Engineer: The target is a 3'-5' exonuclease domain-containing protein from Candidatus Niyogibacteria, possibly just one domain of it.

Target sequence: MAKDIIVFDLETKKEFAEVGGREHPELLGVSMLCAYSYNDDKFSAFEEGELKDFESMLKNAGLLVGFNIRGFDLPVLQPYVGMNLKKLNFLDMMDGVVNAAGFRVSLDNLAKNTLGLAKSADGLQALEWFRQGKIQEVKEYCLKDVEVTKKLYEFGKANGHVKFVSRYSPEPQILKVDWSAAVADDGPQLSLI

Starting minibinder, 63 residues: RVDDKEEELIEAIQQIAHFMAKTIPTMSEAEIKAFALSKGFTEEEFEAGKKYYYRKYLGEDPQ

Folding the sequences together gives this model.
Amino acid sequence: MAKDIIVFDLETKKEFAEVGGREHPELLGVSMLCAYSYNDDKFSAFEEGELKDFESMLKNAGLLVGFNIRGFDLPVLQPYVGMNLKKLNFLDMMDGVVNAAGFRVSLDNLAKNTLGLAKSADGLQALEWFRQGKIQEVKEYCLKDVEVTKKLYEFGKANGHVKFVSRYSPEPQILKVDWSAAVADDGPQLSLI
Amino acid sequence: RVDDKEEELIEAIQQIAHFMAKTIPTMSEAEIKAFALSKGFTEEEFEAGKKYYYRKYLGEDPQ
């Protein structure tokens, strides 16, 4: 069986204001990490104490996929794992969006205008649920975000484009993307010293 | 994700700056501001977008 493709997203224990701004995402902490495995056709959820199980899952992955993971999810996750996440074969879907548009477009804008999917909550709501101990709500939100990310990835990969709407214009605009990144045969690189 | 709200703000800022980069000098900053406000951007979003435009495209800080 080919090495896995894993789509993932995470929620944090803190917001940027609590850690002095955006320069130190590694300080935010993980409240929930959700992932979809193509090899297993399965969604999984990992609380903070279960992130070693997610790391084990990554060892068989040949491609890691997400939205703005280079700047957010990977730095947030890094303190919890021994492997160097920056060396993984990953596709950050935001990179393709910025390359095509010349600016960032939110996942919500892309999902709504490409797939007709609206989000019912945002990450600040998930943070509030976490603060209240409403872990099931955090989990359900996180799983839904992975599902949305997975569907957008599949659409863009199959069709070579996604859509967004600018406030300047009511018409959806097409962004050409190339999300056909190869699955690495060797999985994560390990440096044994 | 806690960056969702900031992504929406960054999107607005960068859309404003990108529009400025495409339309100056054909449109004045005053015309661009009026158009942005008519499309539902706030004055705060416009001023942040203008600041981003000068930093990204001109290498300046607005005074």

Where does it sit?

Analyst: The binder's N-terminus reaches an acidic patch around target Asp9. Its first helix follows the target's Phe103 to Ser106 loop, and its later helices meet target Arg167 and Tyr168. All structures and binding outcomes here are computed, not measured.

Engineer: Suppose the binder takes E7M and Q14I. Is that an upgrade?

Analyst: No, a large predicted downgrade. In the first helix, binder Glu7 hydrogen-bonds to target Asn68, and binder Gln14 to the backbone of target Arg104. Greasy replacements cannot supply those bonds, but the variant has no reliable pose, so the cause is uncertain.

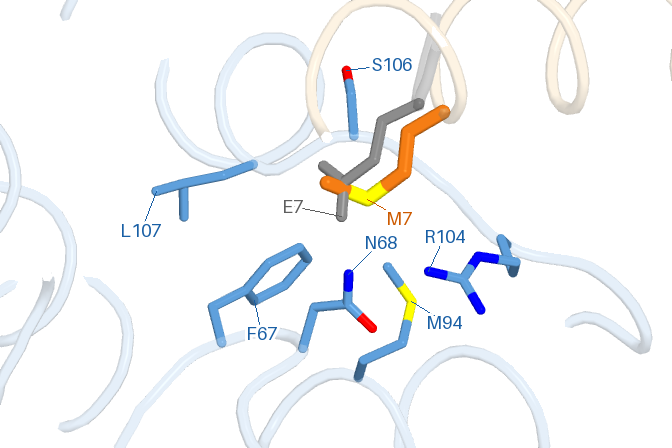
E7M near target Asn68 and Arg104, with the old side chain gray, the new one orange and target residues blue. Dashes in these pictures mark polar contacts in a single prediction; a bond that most other predictions lack is treated as absent in the text.

Engineer: After R1Y and D4A, does binding go down?

Analyst: Yes, predicted binding drops sharply. Binder Arg1 forms salt bridges with target Asp9 and Asp73, while tyrosine only rests against target Phe72. Alanine at 4 gives up a salt bridge with target Lys119. Either loss could matter.

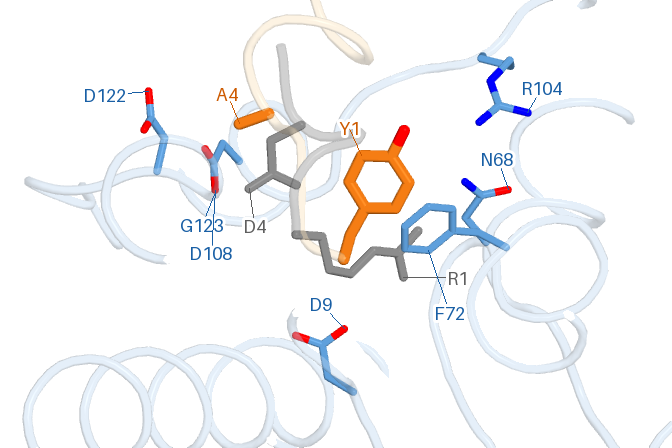
R1Y and D4A with target Asp9, Phe72 and Asp122.

Engineer: Is binding lower or higher after E6V?

Analyst: Lower, in the prediction. Binder Glu6 pairs with target Arg22. Valine still touches that arginine and adds target Phe16, but nonpolar contact apparently cannot replace the charge pair.

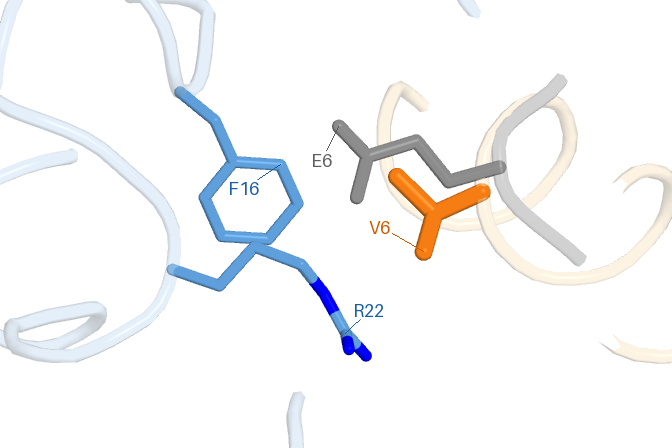
E6V beside target Phe16 and Arg22.

Engineer: Would D3Y with Q15E hurt how the binder sticks?

Analyst: No, the pair should help, according to the prediction. Binder position 3, in the N-terminal loop, trades target Asn68 and Phe72 for Gly123 and Leu124. Binder Glu15 keeps the glutamine's hydrogen bond to target Ser166 and adds contact with Tyr168. Binder Asp4 also gains a salt bridge with target Arg22. Credit cannot be divided, and both substitutions enter the working design.

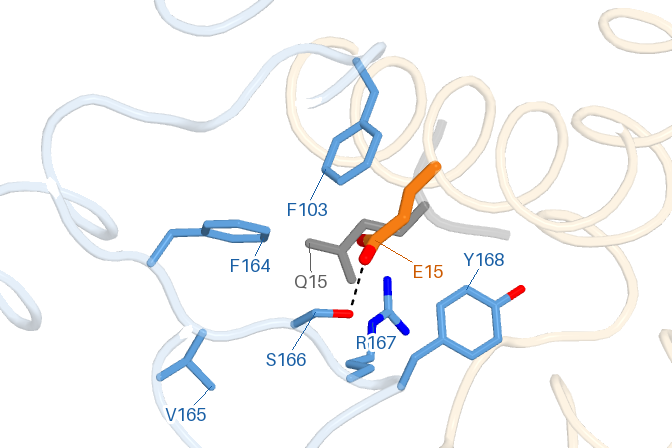
Q15E among target Phe103, Ser166 and Tyr168.

Engineer: Do A36I and G40I reduce affinity?

Analyst: Yes, predicted affinity falls steeply, and no dependable pose emerges. Binder Ala36, in the second helix, just grazes target Tyr168, and the backbone of Gly40 in the following loop bonds to target Arg167. Isoleucines might crowd this corner or distort the turn.

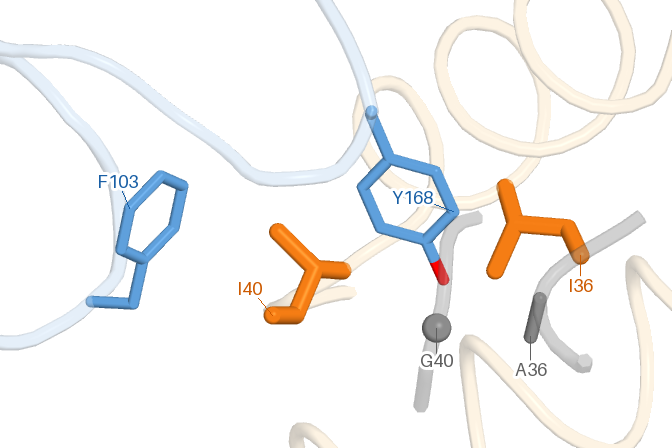
G40I and A36I laid onto the earlier design's pose, near target Phe103 and Tyr168.

Engineer: Would A36T with E45F be an upgrade?

Analyst: No, a predicted downgrade. Binder Thr36 gains a hydrogen bond to target Tyr168. In the binder's third helix, however, Glu45 loses its salt bridge with target Arg167, which phenylalanine hardly reaches. That loss plausibly outweighs the gain.

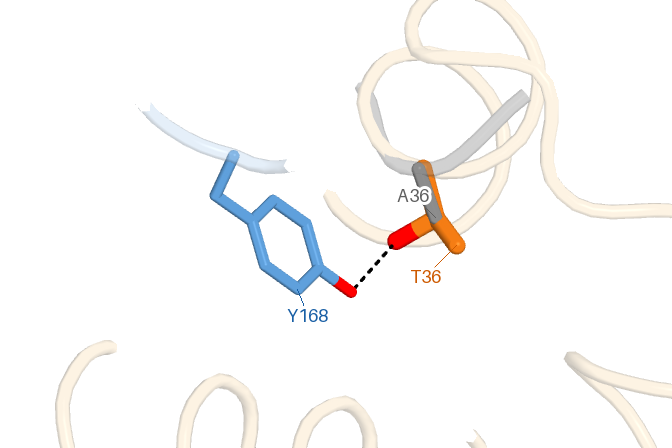
A36T next to target Tyr168.

Engineer: Does binding go down after D4W?

Analyst: Yes, it is predicted to decline. Binder Asp4 touches target Phe16 and pairs with Arg22, whereas tryptophan only skims target Gly123 and Leu124. Binder Val2 and Tyr3 lose contacts too, suggesting that the bulky ring unsettles the loop.

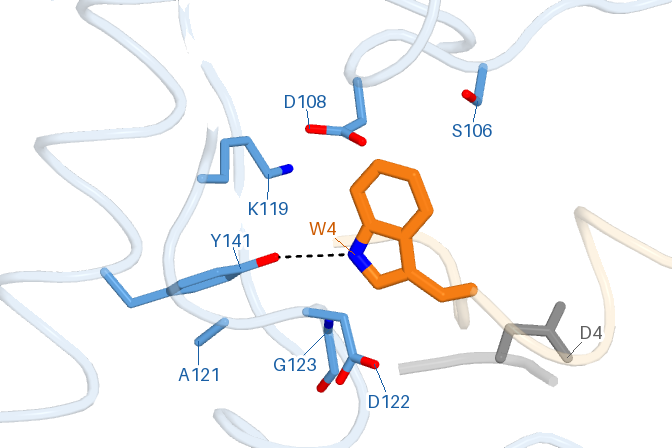
D4W near target Asp122 and Gly123, with the old binder laid onto the new pose.

Engineer: With I10T and E15M, is binding lower or higher?

Analyst: Far lower, as modelled. Binder Ile10 leans against target Arg22, and threonine offers less nonpolar surface. Methionine cannot reproduce binder Glu15's bond to target Ser166. Without a trustworthy pose, these remain possible explanations.

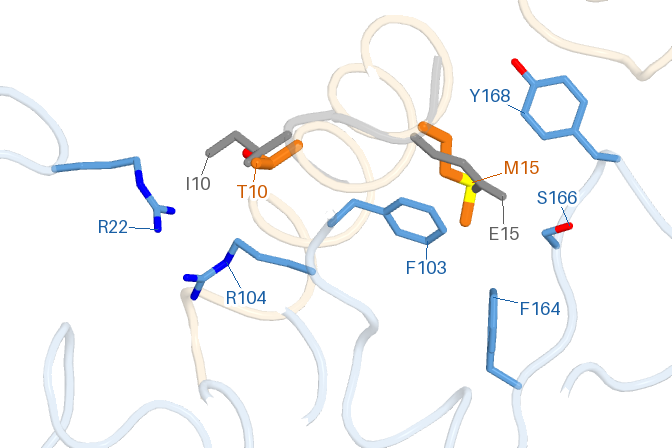
E15M and I10T with target Arg22, Phe103 and Ser166.

Engineer: Would Q14H and K39V hurt?

Analyst: Yes, they are predicted to hurt badly, leaving the binder's placement unresolved. Histidine may miss the target Arg104 backbone that binder Gln14 bonds to, and valine may be too short to follow binder Lys39 along target Tyr168.

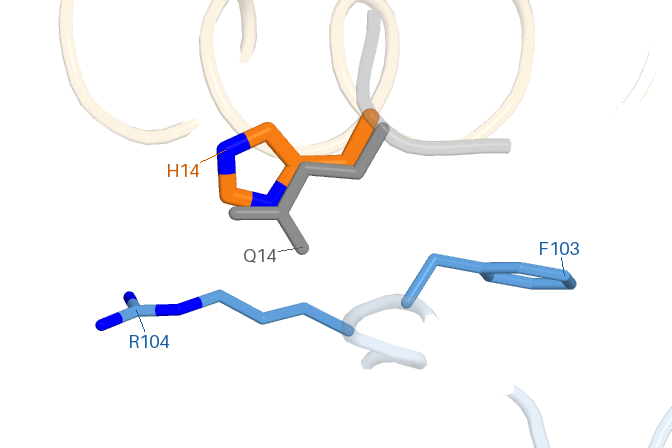
Q14H beside target Phe103 and Arg104.

Engineer: Does D4E reduce affinity?

Analyst: Yes, computed affinity decreases greatly. The charge is unchanged, but the longer binder side chain leaves target Arg22 and Phe16. Although it bonds to the backbone of target Gly123, it lands beside target Asp122, where like charges probably repel.

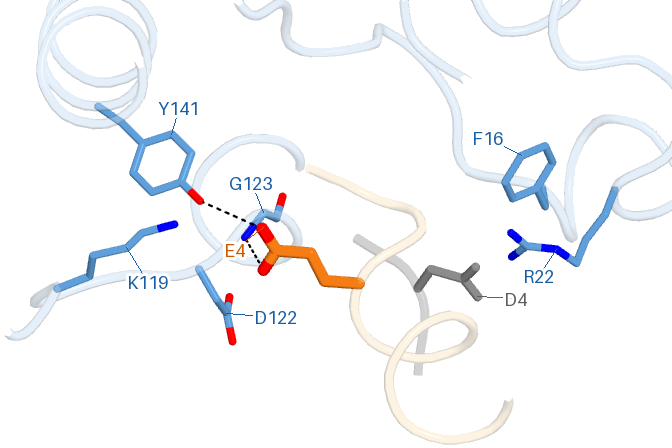
D4E with target Arg22, Asp122 and Gly123.

Engineer: Suppose A12Y and F35Y go in. An upgrade?

Analyst: No, a large predicted downgrade, with no credible pose. Binder Ala12 only brushes target Arg167, and binder Phe35 lies against target Tyr168. A new ring or an extra hydroxyl may not fit, though the contacts cannot say which.

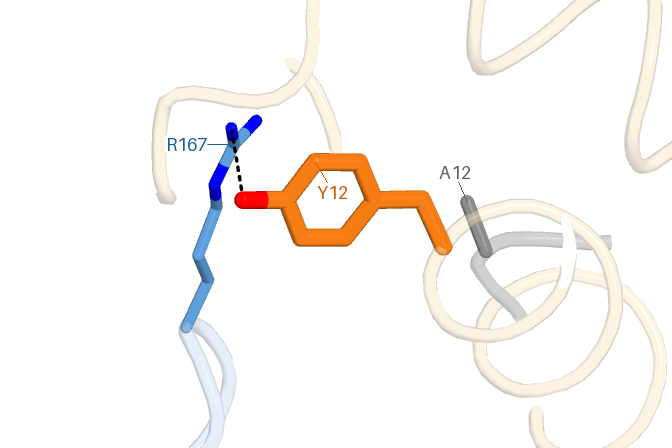
A12Y near target Arg167.

Engineer: After E7D, does binding go down?

Analyst: No, predicted binding goes up instead. Binder Glu7 by now forms salt bridges with target Arg22 and Arg104, and aspartate keeps both, so those contacts do not explain the gain. The shorter side chain may reseat the binder's N-terminal loop, where Val2 now meets target Thr12, Tyr3 meets Ser106 and Asp4 meets Leu124, while other contacts lapse. E7D joins the working design.

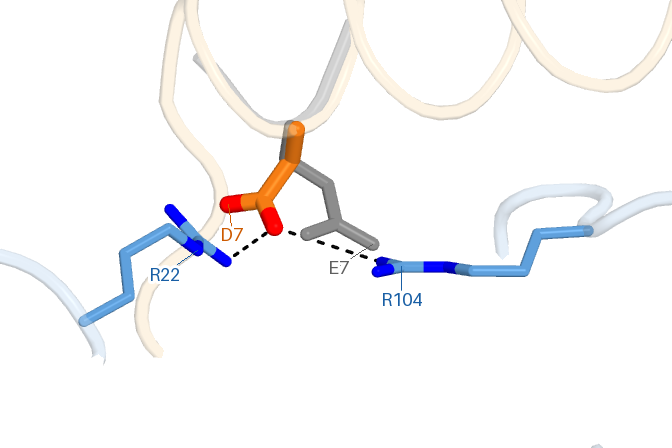
E7D with target Arg22 and Arg104.

Engineer: Is binding lower or higher with D4N and I10Q?

Analyst: Much lower, by prediction. Binder Asn4 stays against target Leu124 but loses the salt bridge with Arg22. Binder Ile10 rests on target Arg104, whereas polar glutamine finds no lasting partner. The two effects cannot be separated here.

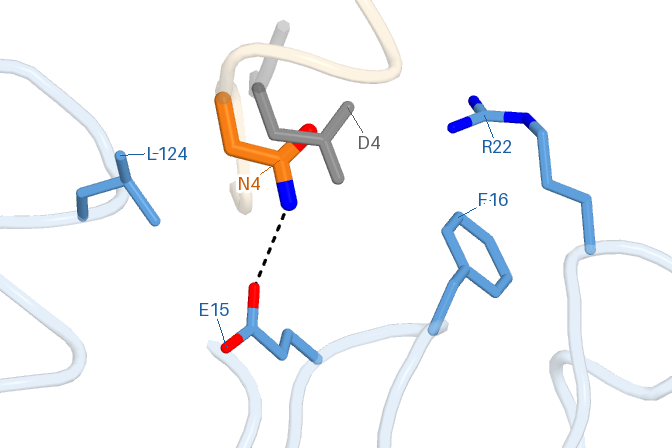
D4N near target Arg22 and Leu124.

Engineer: Would D4T with K39H hurt?

Analyst: No, they are predicted to help, and both join the working design. Binder Thr4 keeps target Leu124 without the Arg22 salt bridge, so that bridge appears dispensable, casting suspicion on I10Q in the previous variant. Binder His39, like the lysine, lies against target Arg167 and Tyr168. Binder Arg1 gains backbone bonds to target Tyr141 and Asp145, and binder Glu15 bonds to the backbone of target Tyr168. Neither substitution can claim the gain alone.

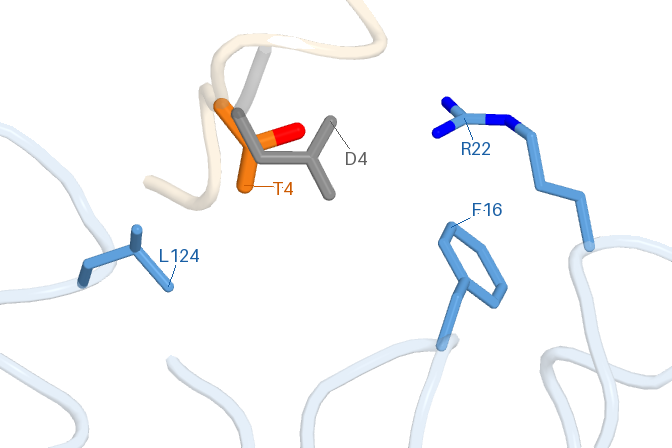
D4T alongside target Phe16, Arg22 and Leu124.

Engineer: Does E15H reduce affinity?

Analyst: Yes, predicted affinity decreases severely. Histidine still touches target Phe103 and Tyr168, but loses the hydrogen bonds to Ser166 and the Tyr168 backbone. Distant binder Arg1 loses backbone bonds too. Glutamate's hydrogen bonding may therefore help position the whole helix.

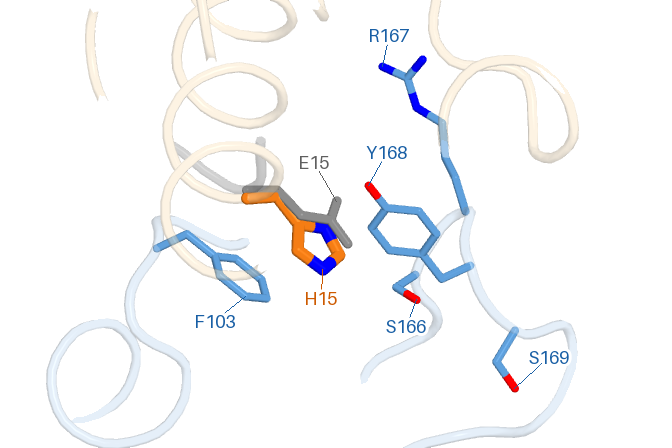
E15H among target Phe103, Ser166 and Tyr168.

Engineer: Would R1H be an upgrade?

Analyst: No, more of a wash in the prediction, so arginine stays. Binder His1 loses bonds to target Phe67 and Tyr141 and adds contact with Leu107, while keeping backbone bonds to target Asp9, Leu10, Glu11 and Asp145. This position now seems to work mainly through its backbone.

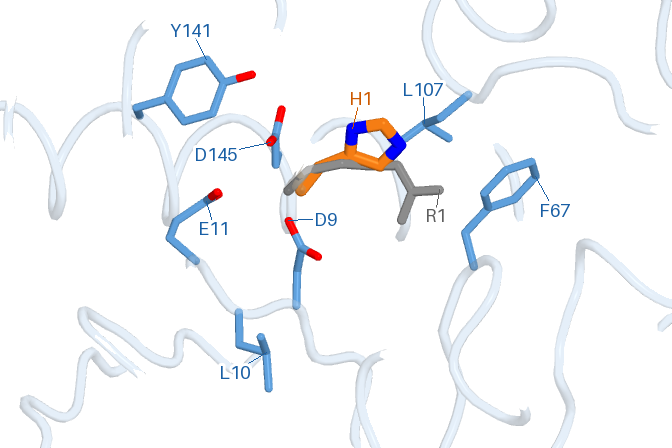
R1H with target Asp9, Glu11 and Asp145.

Engineer: Which design comes out best overall?

Analyst: The one carrying D3Y, D4T, E7D, Q15E and K39H. It is predicted to bind far better than the start, with a confidently modelled interface.

Final sequence: RVYTKEDELIEAIQEIAHFMAKTIPTMSEAEIKAFALSHGFTEEEFEAGKKYYYRKYLGEDPQ

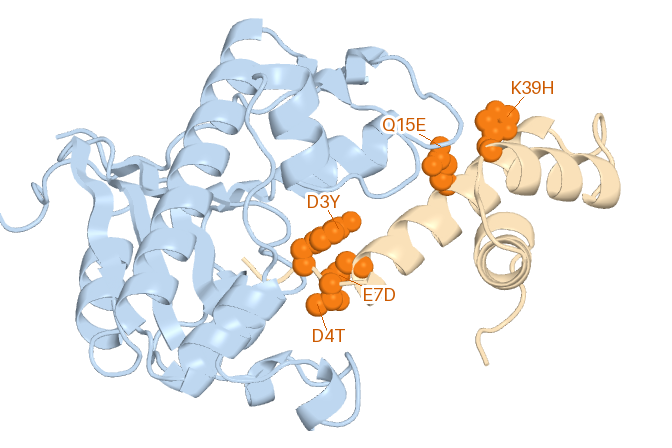
The whole final complex, with the target pale blue, the binder pale orange and side chains that differ from the start as orange spheres.

Engineer: What does this target want from a binder?

Analyst: The predictions favor an N-terminal backbone bonded into the target's acidic patch, with arginine or histidine first and a compact threonine at 4 against target Leu124. Along the first helix, they favor acidic Glu6 and Asp7 facing target Arg22, and Glu15 bonding to target Ser166 and Tyr168.

With less certainty, they favor keeping nonpolar Ile10 against the target's arginines and Gln14 bonded to the Arg104 backbone. The same goes for binder Phe35 and His39 against target Tyr168, and binder Gly40 and Glu45 holding target Arg167. Binder Glu11 also bonds to the target's Ser106 backbone, though no variant tests it.

They disfavor tryptophan or glutamate at binder position 4, valine at 6 and histidine at 15. Added bulk at 12, 36 or 40 is suspect, but appears only in paired substitutions.